Shaping a minibinder against Drosophila extracellular superoxide dismutase

The surface our binder covers is made mostly of loops, rich in acidic side chains, with a few valines and leucines among them. It belongs to the extracellular Cu-Zn superoxide dismutase of Drosophila.

Here is the target: MMQYLVVSLALCATICSAAQTRNMPIQAIAYLIGPVQSDNTQVKGNVTFTQNDCGQNVHVRVQLEGLKEGKHGFHIHEKGDLTNGCISMGAHYNPDKVDHGGPDHEVRHVGDLGNLEANSTGIIDVTYTDQVITLTGKLGIIGRGVVVHELEDDLGLGNHTDSKKTGNAGGRIACGVIGIK

And here is our starting point, a three-helix minibinder of 92 residues: GGSSSSSRAERQRRRRLFYKTLGKDQYKKQNELYRKAYQEYKKQEKERRAARGAGSPPTAEDEAAYAEYRKQMRAIQREMRDYYEKNYAKRQ

Predicted complex (target, then binder):
């Protein structure tokens, strides 16, 4: 018992350290595209997910264009299903069946990644880290959907009836399936 | 940086507990603290945007303000984790 525990801990620590320095990180990518909007704009781009070690935080790189300036809700949705555009991706990925929140909230959907901010030319180019999503294991996001919304996500803190479900973030203006990169 | 009592499985259990059962009052307290910090950040963001002029891109000051807001959010989250560890984490 003790011998196996010591060997397992030492091996795990060694493997994780070596993986970070010598092995390729786990990567996933979603190509996002939305419908042409009524003002003839169209949101498109990529979201890249990188997980550098044994189940650690996920780095999220977002490169999008064609957005209205301002904040846009950004969530992982349950299904990687584009058969009815972004609608078929279902609700936020919420395996814990809790209320919607912000990314820094203790209570949040697994898919609750908060807001992205588009500049005055309609571009998002940002990298950040999330501590709840993972690319591996039972809660892994590969094969699920990612959706960018029309409006700002109120992080579950607004007075709208949808605040605790979707953050009142409005329609789905771009989406894509998360695949292995 | 291993998981300091915040493995994904334990984080998932904590999230469900606070939402559904013994942590409910702490969840409401957390939301009120989150809401206060969020409203203050949004107020300051609005004032900075007005001073910059419509359509101006975010500045280093905006990035620093967002970082400070995130720090406040994480402090509230740590208080909840500390409450959980004190009251529930060793009762499995």
């Amino acid at each position: 018992m003790m011998q196996y525990l010591v060997v397992s801990l030492a091996l795990c620590a060694t493997i994780c350290s070596a993986a970070q320095t010598r092995n390729m990180p786990i990567q996933a990518i979603a190509y996002l595209i939305g419908p042409v909007q009524s003002d003839n704009t169209q949101v498109k781009g990529n979201v890249t997910f990188t997980q550098n070690d044994c189940g650690q935080n996920v780095h999220v790189r977002v490169q999008l264009e064609g957005l209205k300036e301002g904040k846009h809700g950004f969530h992982i949705h349950e299904k990687g299903d584009l058969t009815n555009g972004c609608i078929s991706m279902g609700a936020h990925y919420n395996p814990d069946k809790v209320d919607h929140g912000g990314p820094d909230h203790e209570v949040r959907h697994v898919g609750d990644l908060g807001n992205l901010e588009a500049n005055s030319t309609g571009i998002i180019d940002v990298t950040y880290t999330d501590q709840v999503i993972t690319l591996t294991g039972k809660l892994g996001i590969i094969g699920r959907g990612v959706v960018v919304h029309e409006l700002e996500d109120d992080l579950g803190l607004g007075n709208h009836t949808d605040s605790k479900k979707t953050g009142n973030a409005g329609g789905r203006i771009a989406c894509g399936v998360i695949g292995i990169k | 940086g291993g998981s300091s009592s915040s493995s994904r499985a334990e984080r998932q259990r904590r999230r469900r507990l606070f939402y559904k059962t013994l942590g409910k009052d702490q969840y409401k307290k957390q939301n009120e603290l989150y809401r206060k910090a969020y409203q203050e950040y949004k107020k300051q963001e609005k004032e900075r945007r007005a001073a910059r002029g419509a359509g101006s891109p975010p500045t280093a000051e905006d990035e620093a303000a967002y970082a400070e807001y995130r720090k406040q959010m994480r402090a509230i989250q740590r208080e909840m984790r500390d409450y959980y560890e004190k009251n529930y984490a060793k009762r499995q």

Every structure and every effect we discuss comes from computation rather than experiment. Each swap is made in the binder and judged against the working design, the best one up to that point.

We begin in helix 2 with Y34Q, and predicted binding is stronger. The tyrosine lies against target H105 and L157 and hydrogen-bonds to the backbone of E106; glutamine keeps only the L157 contact. Meanwhile, binder Y27 gains a hydrogen bond to target D99, and binder Q39 to the backbone of target L157. Perhaps the smaller side chain lets the helix settle. We carry Y34Q forward.

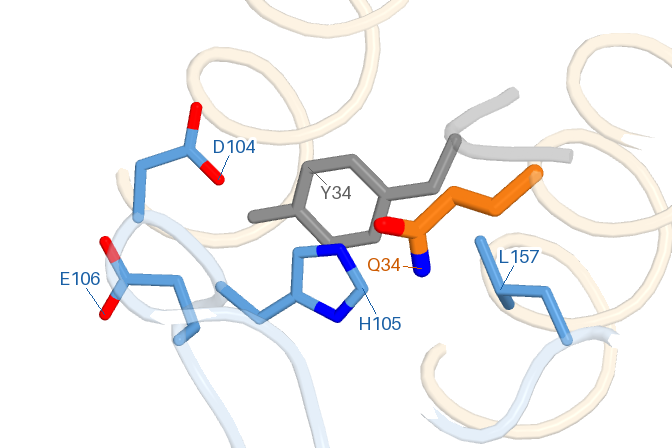
Y34Q beside target D104, H105, E106 and L157, with the old side chain gray, the new one orange and target residues blue. Here and below, any dashes link polar atoms that lie close in one sampled model; the discussion ignores those that don't recur across predictions.

M73Q, in helix 3, scores about level with the working design. Either side chain only grazes target H105 and L157, so there is probably little to gain or lose in this neutral exchange. Methionine stays.

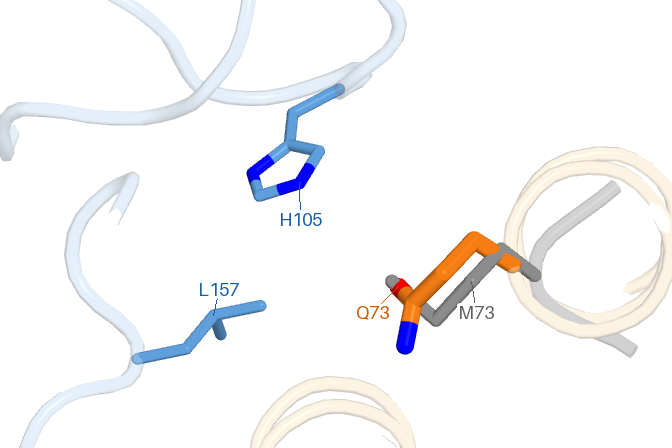
M73Q with target H105 and L157.

With Y27I in helix 2, computed binding goes down. Tyrosine rests on target V107 and hydrogen-bonds to D99. Isoleucine, shorter and without a hydroxyl, hardly reaches V107, and some helix 1 hydrogen bonds disappear too. The site seems to suit a long side chain with a polar tip, and we keep tyrosine.

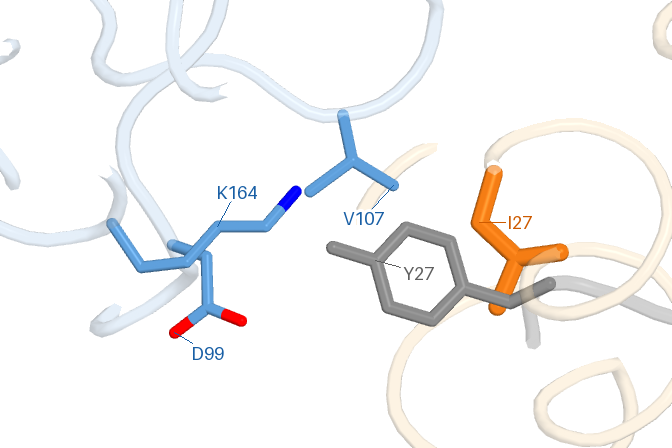
Y27I with target D99, V107 and K164.

Y19F, in helix 1, leaves predicted binding about the same. The hydrogen bond to target D99 goes, but the ring still covers V98, D99 and V107. This hydroxyl appears dispensable, although the working design retains it.

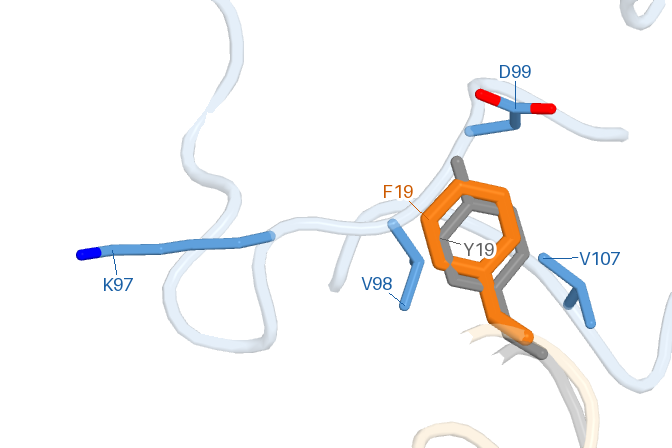
Y19F with target K97, V98, D99 and V107.

Now R81F in helix 3, which scores below the working design. Both side chains touch target E106, but only arginine forms a salt bridge, and binder R14 loses its own bridge to E106 as well. A nonpolar ring is presumably poor company for that carboxylate, so arginine remains.

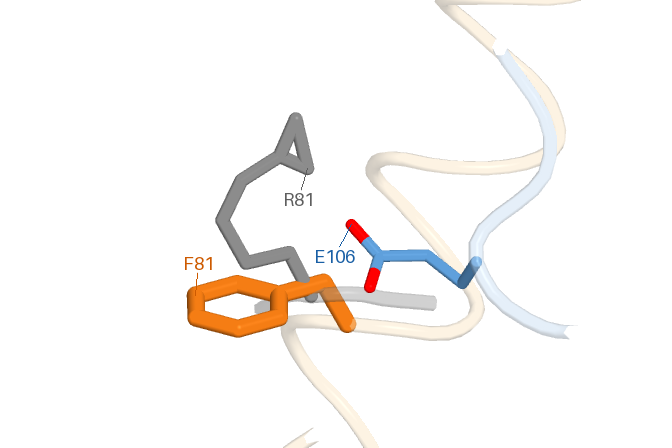
R81F with target E106.

For Y38R in helix 2, predicted binding is far weaker. Tyrosine lies against target D154 and L157. The arginine design cannot be placed reliably on the target, so we have no new contacts to read. We can only suspect that the ring provides important packing, and we leave it in place.

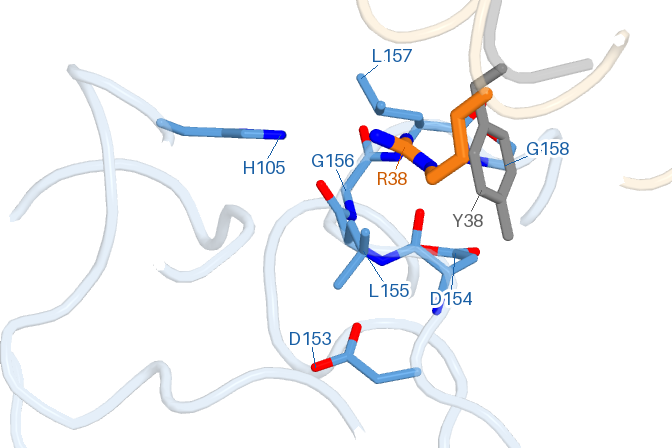
Y38R laid onto the earlier design's pose, with target H105 and D153 through G158.

With L17K in helix 1, computed binding goes up. Neither side chain makes lasting contact with the target, so local contacts do not explain it. The binder shifts, however: its R13 now salt-bridges to target D96 and touches L139, and its Q12 hydrogen-bonds to the backbone of target Q131, while its R8 gives up some backbone bonds. The benefit may lie in this new seating. L17K joins the working design.

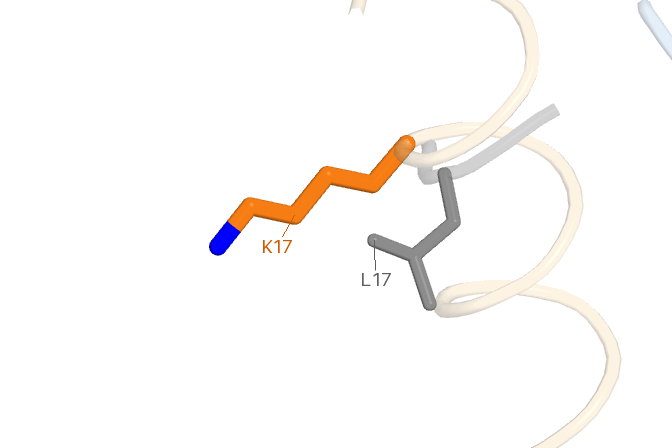
L17K, with no target residue close enough to draw.

R13T, a turn away, makes predicted binding weaker. Arginine pairs with target D96 and leans on L139, whereas threonine holds on to neither. It likely lacks the reach as well as the charge, and we drop the swap.

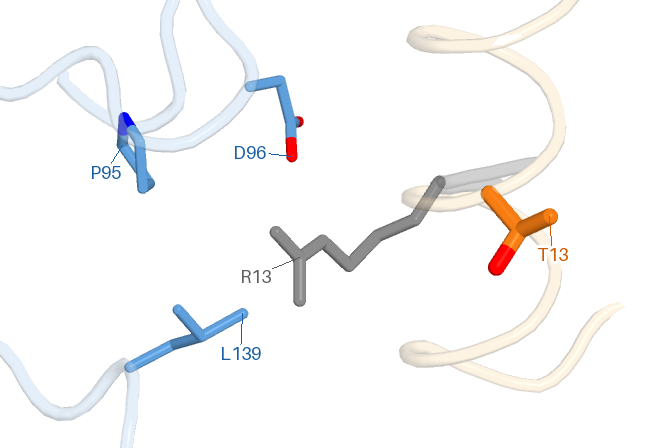
R13T with target P95, D96 and L139.

K20N, also in helix 1, scores about even with the working design. Lysine hydrogen-bonds to the backbone of target D96 and K97. Asparagine keeps the K97 bond and adds contact with V98, apparently a fair trade. We stay with lysine.

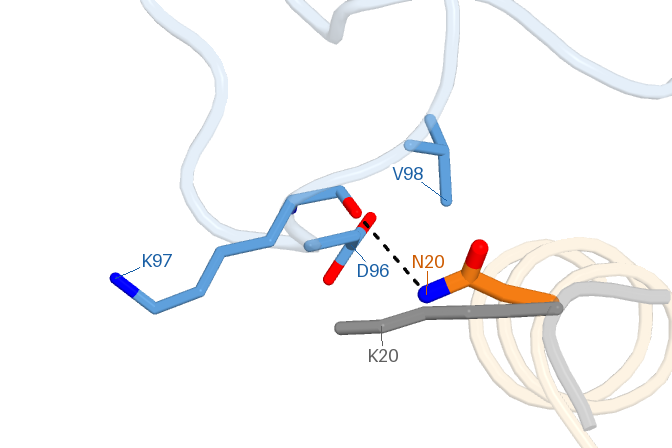
K20N with target D96, K97 and V98.

In helix 3, Q77A scores above the working design. Glutamine touches target H105 and hydrogen-bonds to the E106 backbone; alanine merely brushes D104 and E106. Elsewhere, binder Q34 now meets target H105, binder E45 pairs with target K71, and binder R8 bonds to the backbone of target Q56, though binder Q39 loses its backbone bond. Removing bulk may allow a better overall fit. We carry Q77A forward.

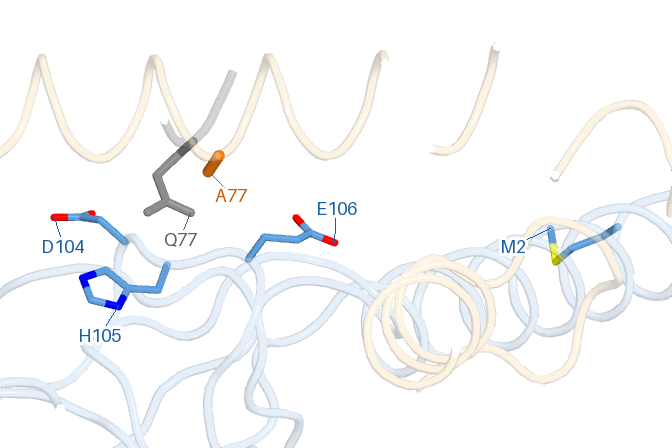
Q77A with target M2, D104, H105 and E106.

With M73I, computed binding is essentially unchanged. Methionine skims target D104 and H105, while isoleucine sits more firmly against D104. That brings no evident benefit, so the swap is set aside.

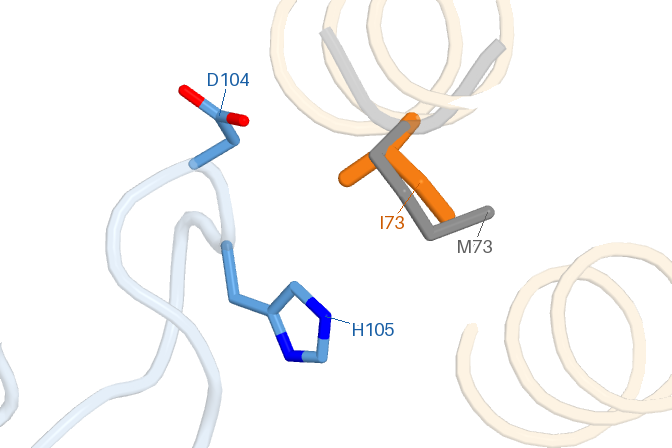
M73I with target D104 and H105.

N31D, in helix 2, gives much the same predicted binding. A hydrogen bond to target K164 becomes a salt bridge, and the cost of stripping water from the new charge may offset the attraction. Asparagine stays.

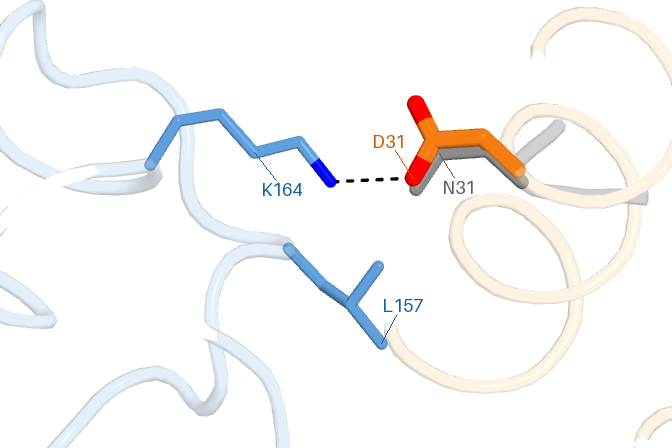
N31D with target L157 and K164.

Back in helix 1, R16L scores on a par with the working design. Arginine salt-bridges to target D96 and touches V98; leucine nestles against D96, V98 and V107. Nonpolar contact plausibly makes up for the lost polar bonds, and we keep arginine.

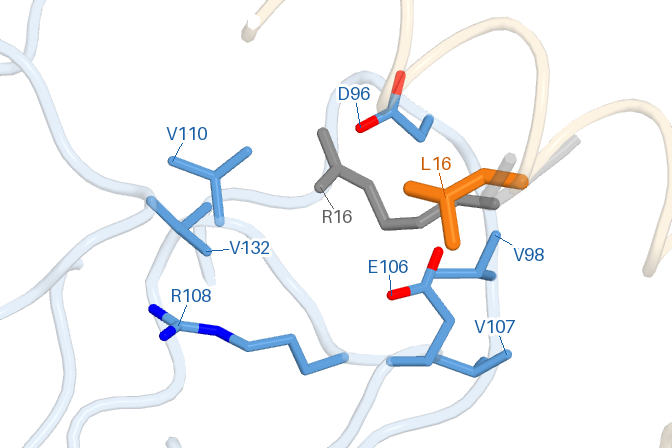
R16L with nearby target residues, including D96, V98 and V107.

S56R, in a binder loop, leaves computed binding about where it is. Serine is just within reach of target E69, and arginine finds no stable partner. The position seems peripheral, and the working design is unchanged.

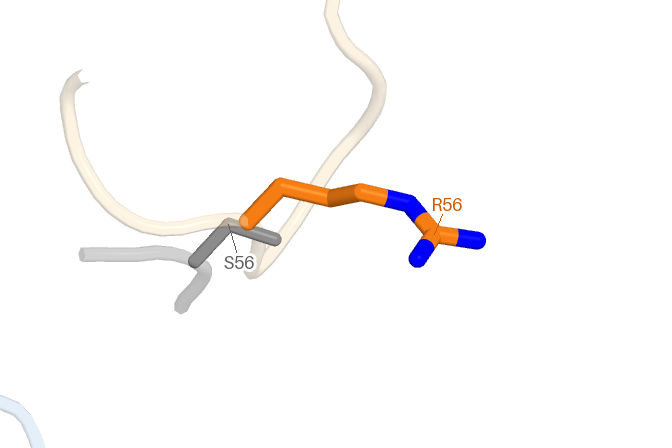
S56R, with no target residue close enough to draw.

With Q12E in helix 1, predicted binding is weaker. Glutamine hydrogen-bonds to the backbone of target Q131 and rests on V132, while glutamate scarcely meets Q131. The shapes are similar, but a carboxylate cannot donate a hydrogen bond to a backbone carbonyl, which is the likely problem. Glutamine remains.

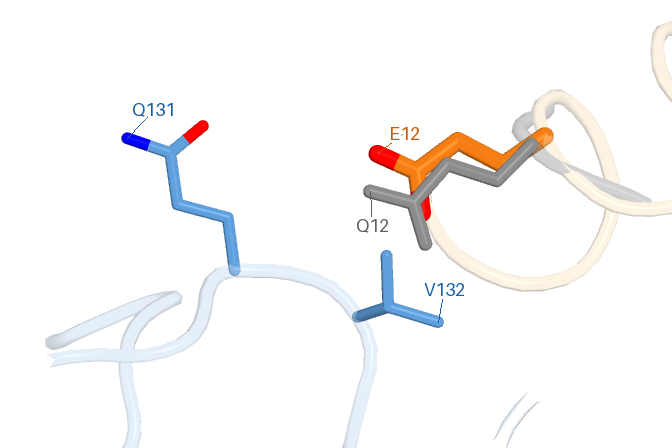
Q12E with target Q131 and V132.

Next door, R13K scores below the working design. Lysine preserves the charge but loses the hold on target D96 and L139. The binder shifts, and its R15 parts from target E106. Together with the threonine result, this suggests that arginine's length and broad head group matter, so we keep it.

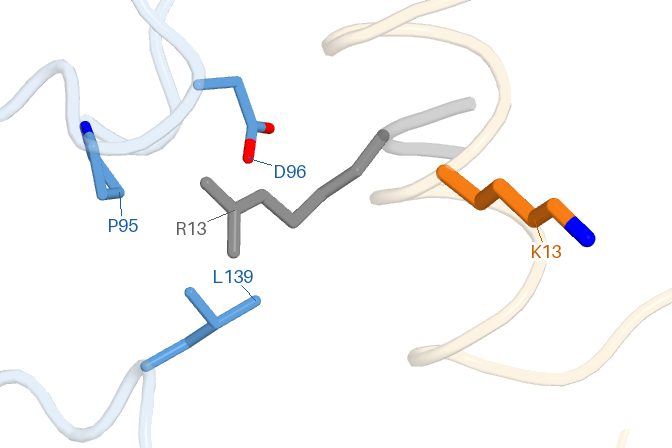
R13K with target P95, D96 and L139.

With M73K in helix 3, computed binding goes down sharply. Where methionine only brushes target D104 and H105, lysine salt-bridges to D104, but binder R70 loses its bridge to that same residue. Since neutral glutamine and isoleucine are tolerated here, competition between positive charges may be responsible, though the contacts hardly explain so large a drop. We discard the swap.

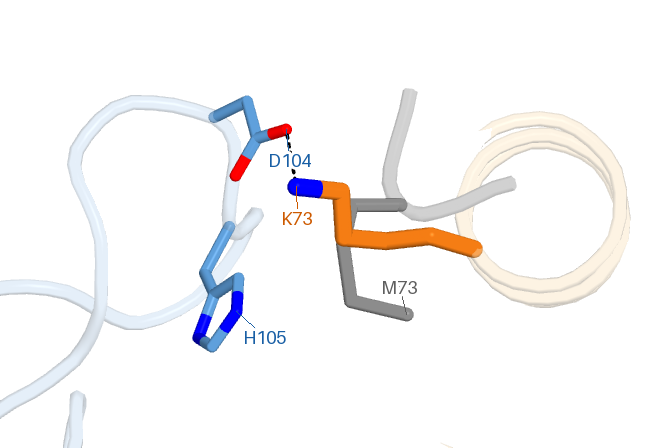
M73K with target D104 and H105.

The best design overall therefore carries Y34Q, L17K and Q77A. Its predicted binding is far stronger than that of the start, and its interface is modelled with confidence.

Its sequence is: GGSSSSSRAERQRRRRKFYKTLGKDQYKKQNELQRKAYQEYKKQEKERRAARGAGSPPTAEDEAAYAEYRKQMRAIAREMRDYYEKNYAKRQ

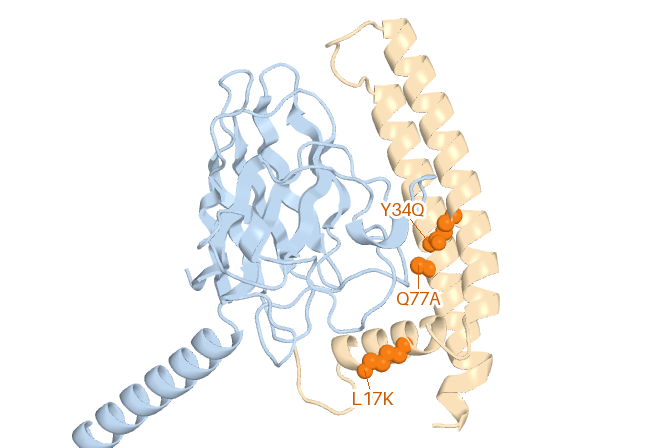
The whole final complex, with the target pale blue, the binder pale orange and the side chains that differ from the start as orange spheres.

So what does this target want? On binder helix 1, the predictions favor a hydrogen-bond donor at 12 for the backbone of target Q131, and arginine at 13 for target D96 and L139. Lysine is preferred to leucine at binder position 17, apparently indirectly. On helix 2, they favor tyrosine at 27 for target D99 and V107, and at 38 for target D154 and L157. On helix 3, they favor arginine at 81 for target E106, and probably an undisturbed pairing of binder R70 with target D104.

Facing the target loop around H105, the predictions favor less bulk, with glutamine at binder position 34 and alanine at 77. Binder positions 16, 19, 20, 31 and 56 tolerate the swaps tried. What the models advise against is shortening the binder's arginine at 13, replacing its rings at 27 and 38, removing its charge at 81, or putting a negative charge at 12 or a positive one at 73, however inviting the acidic surface looks.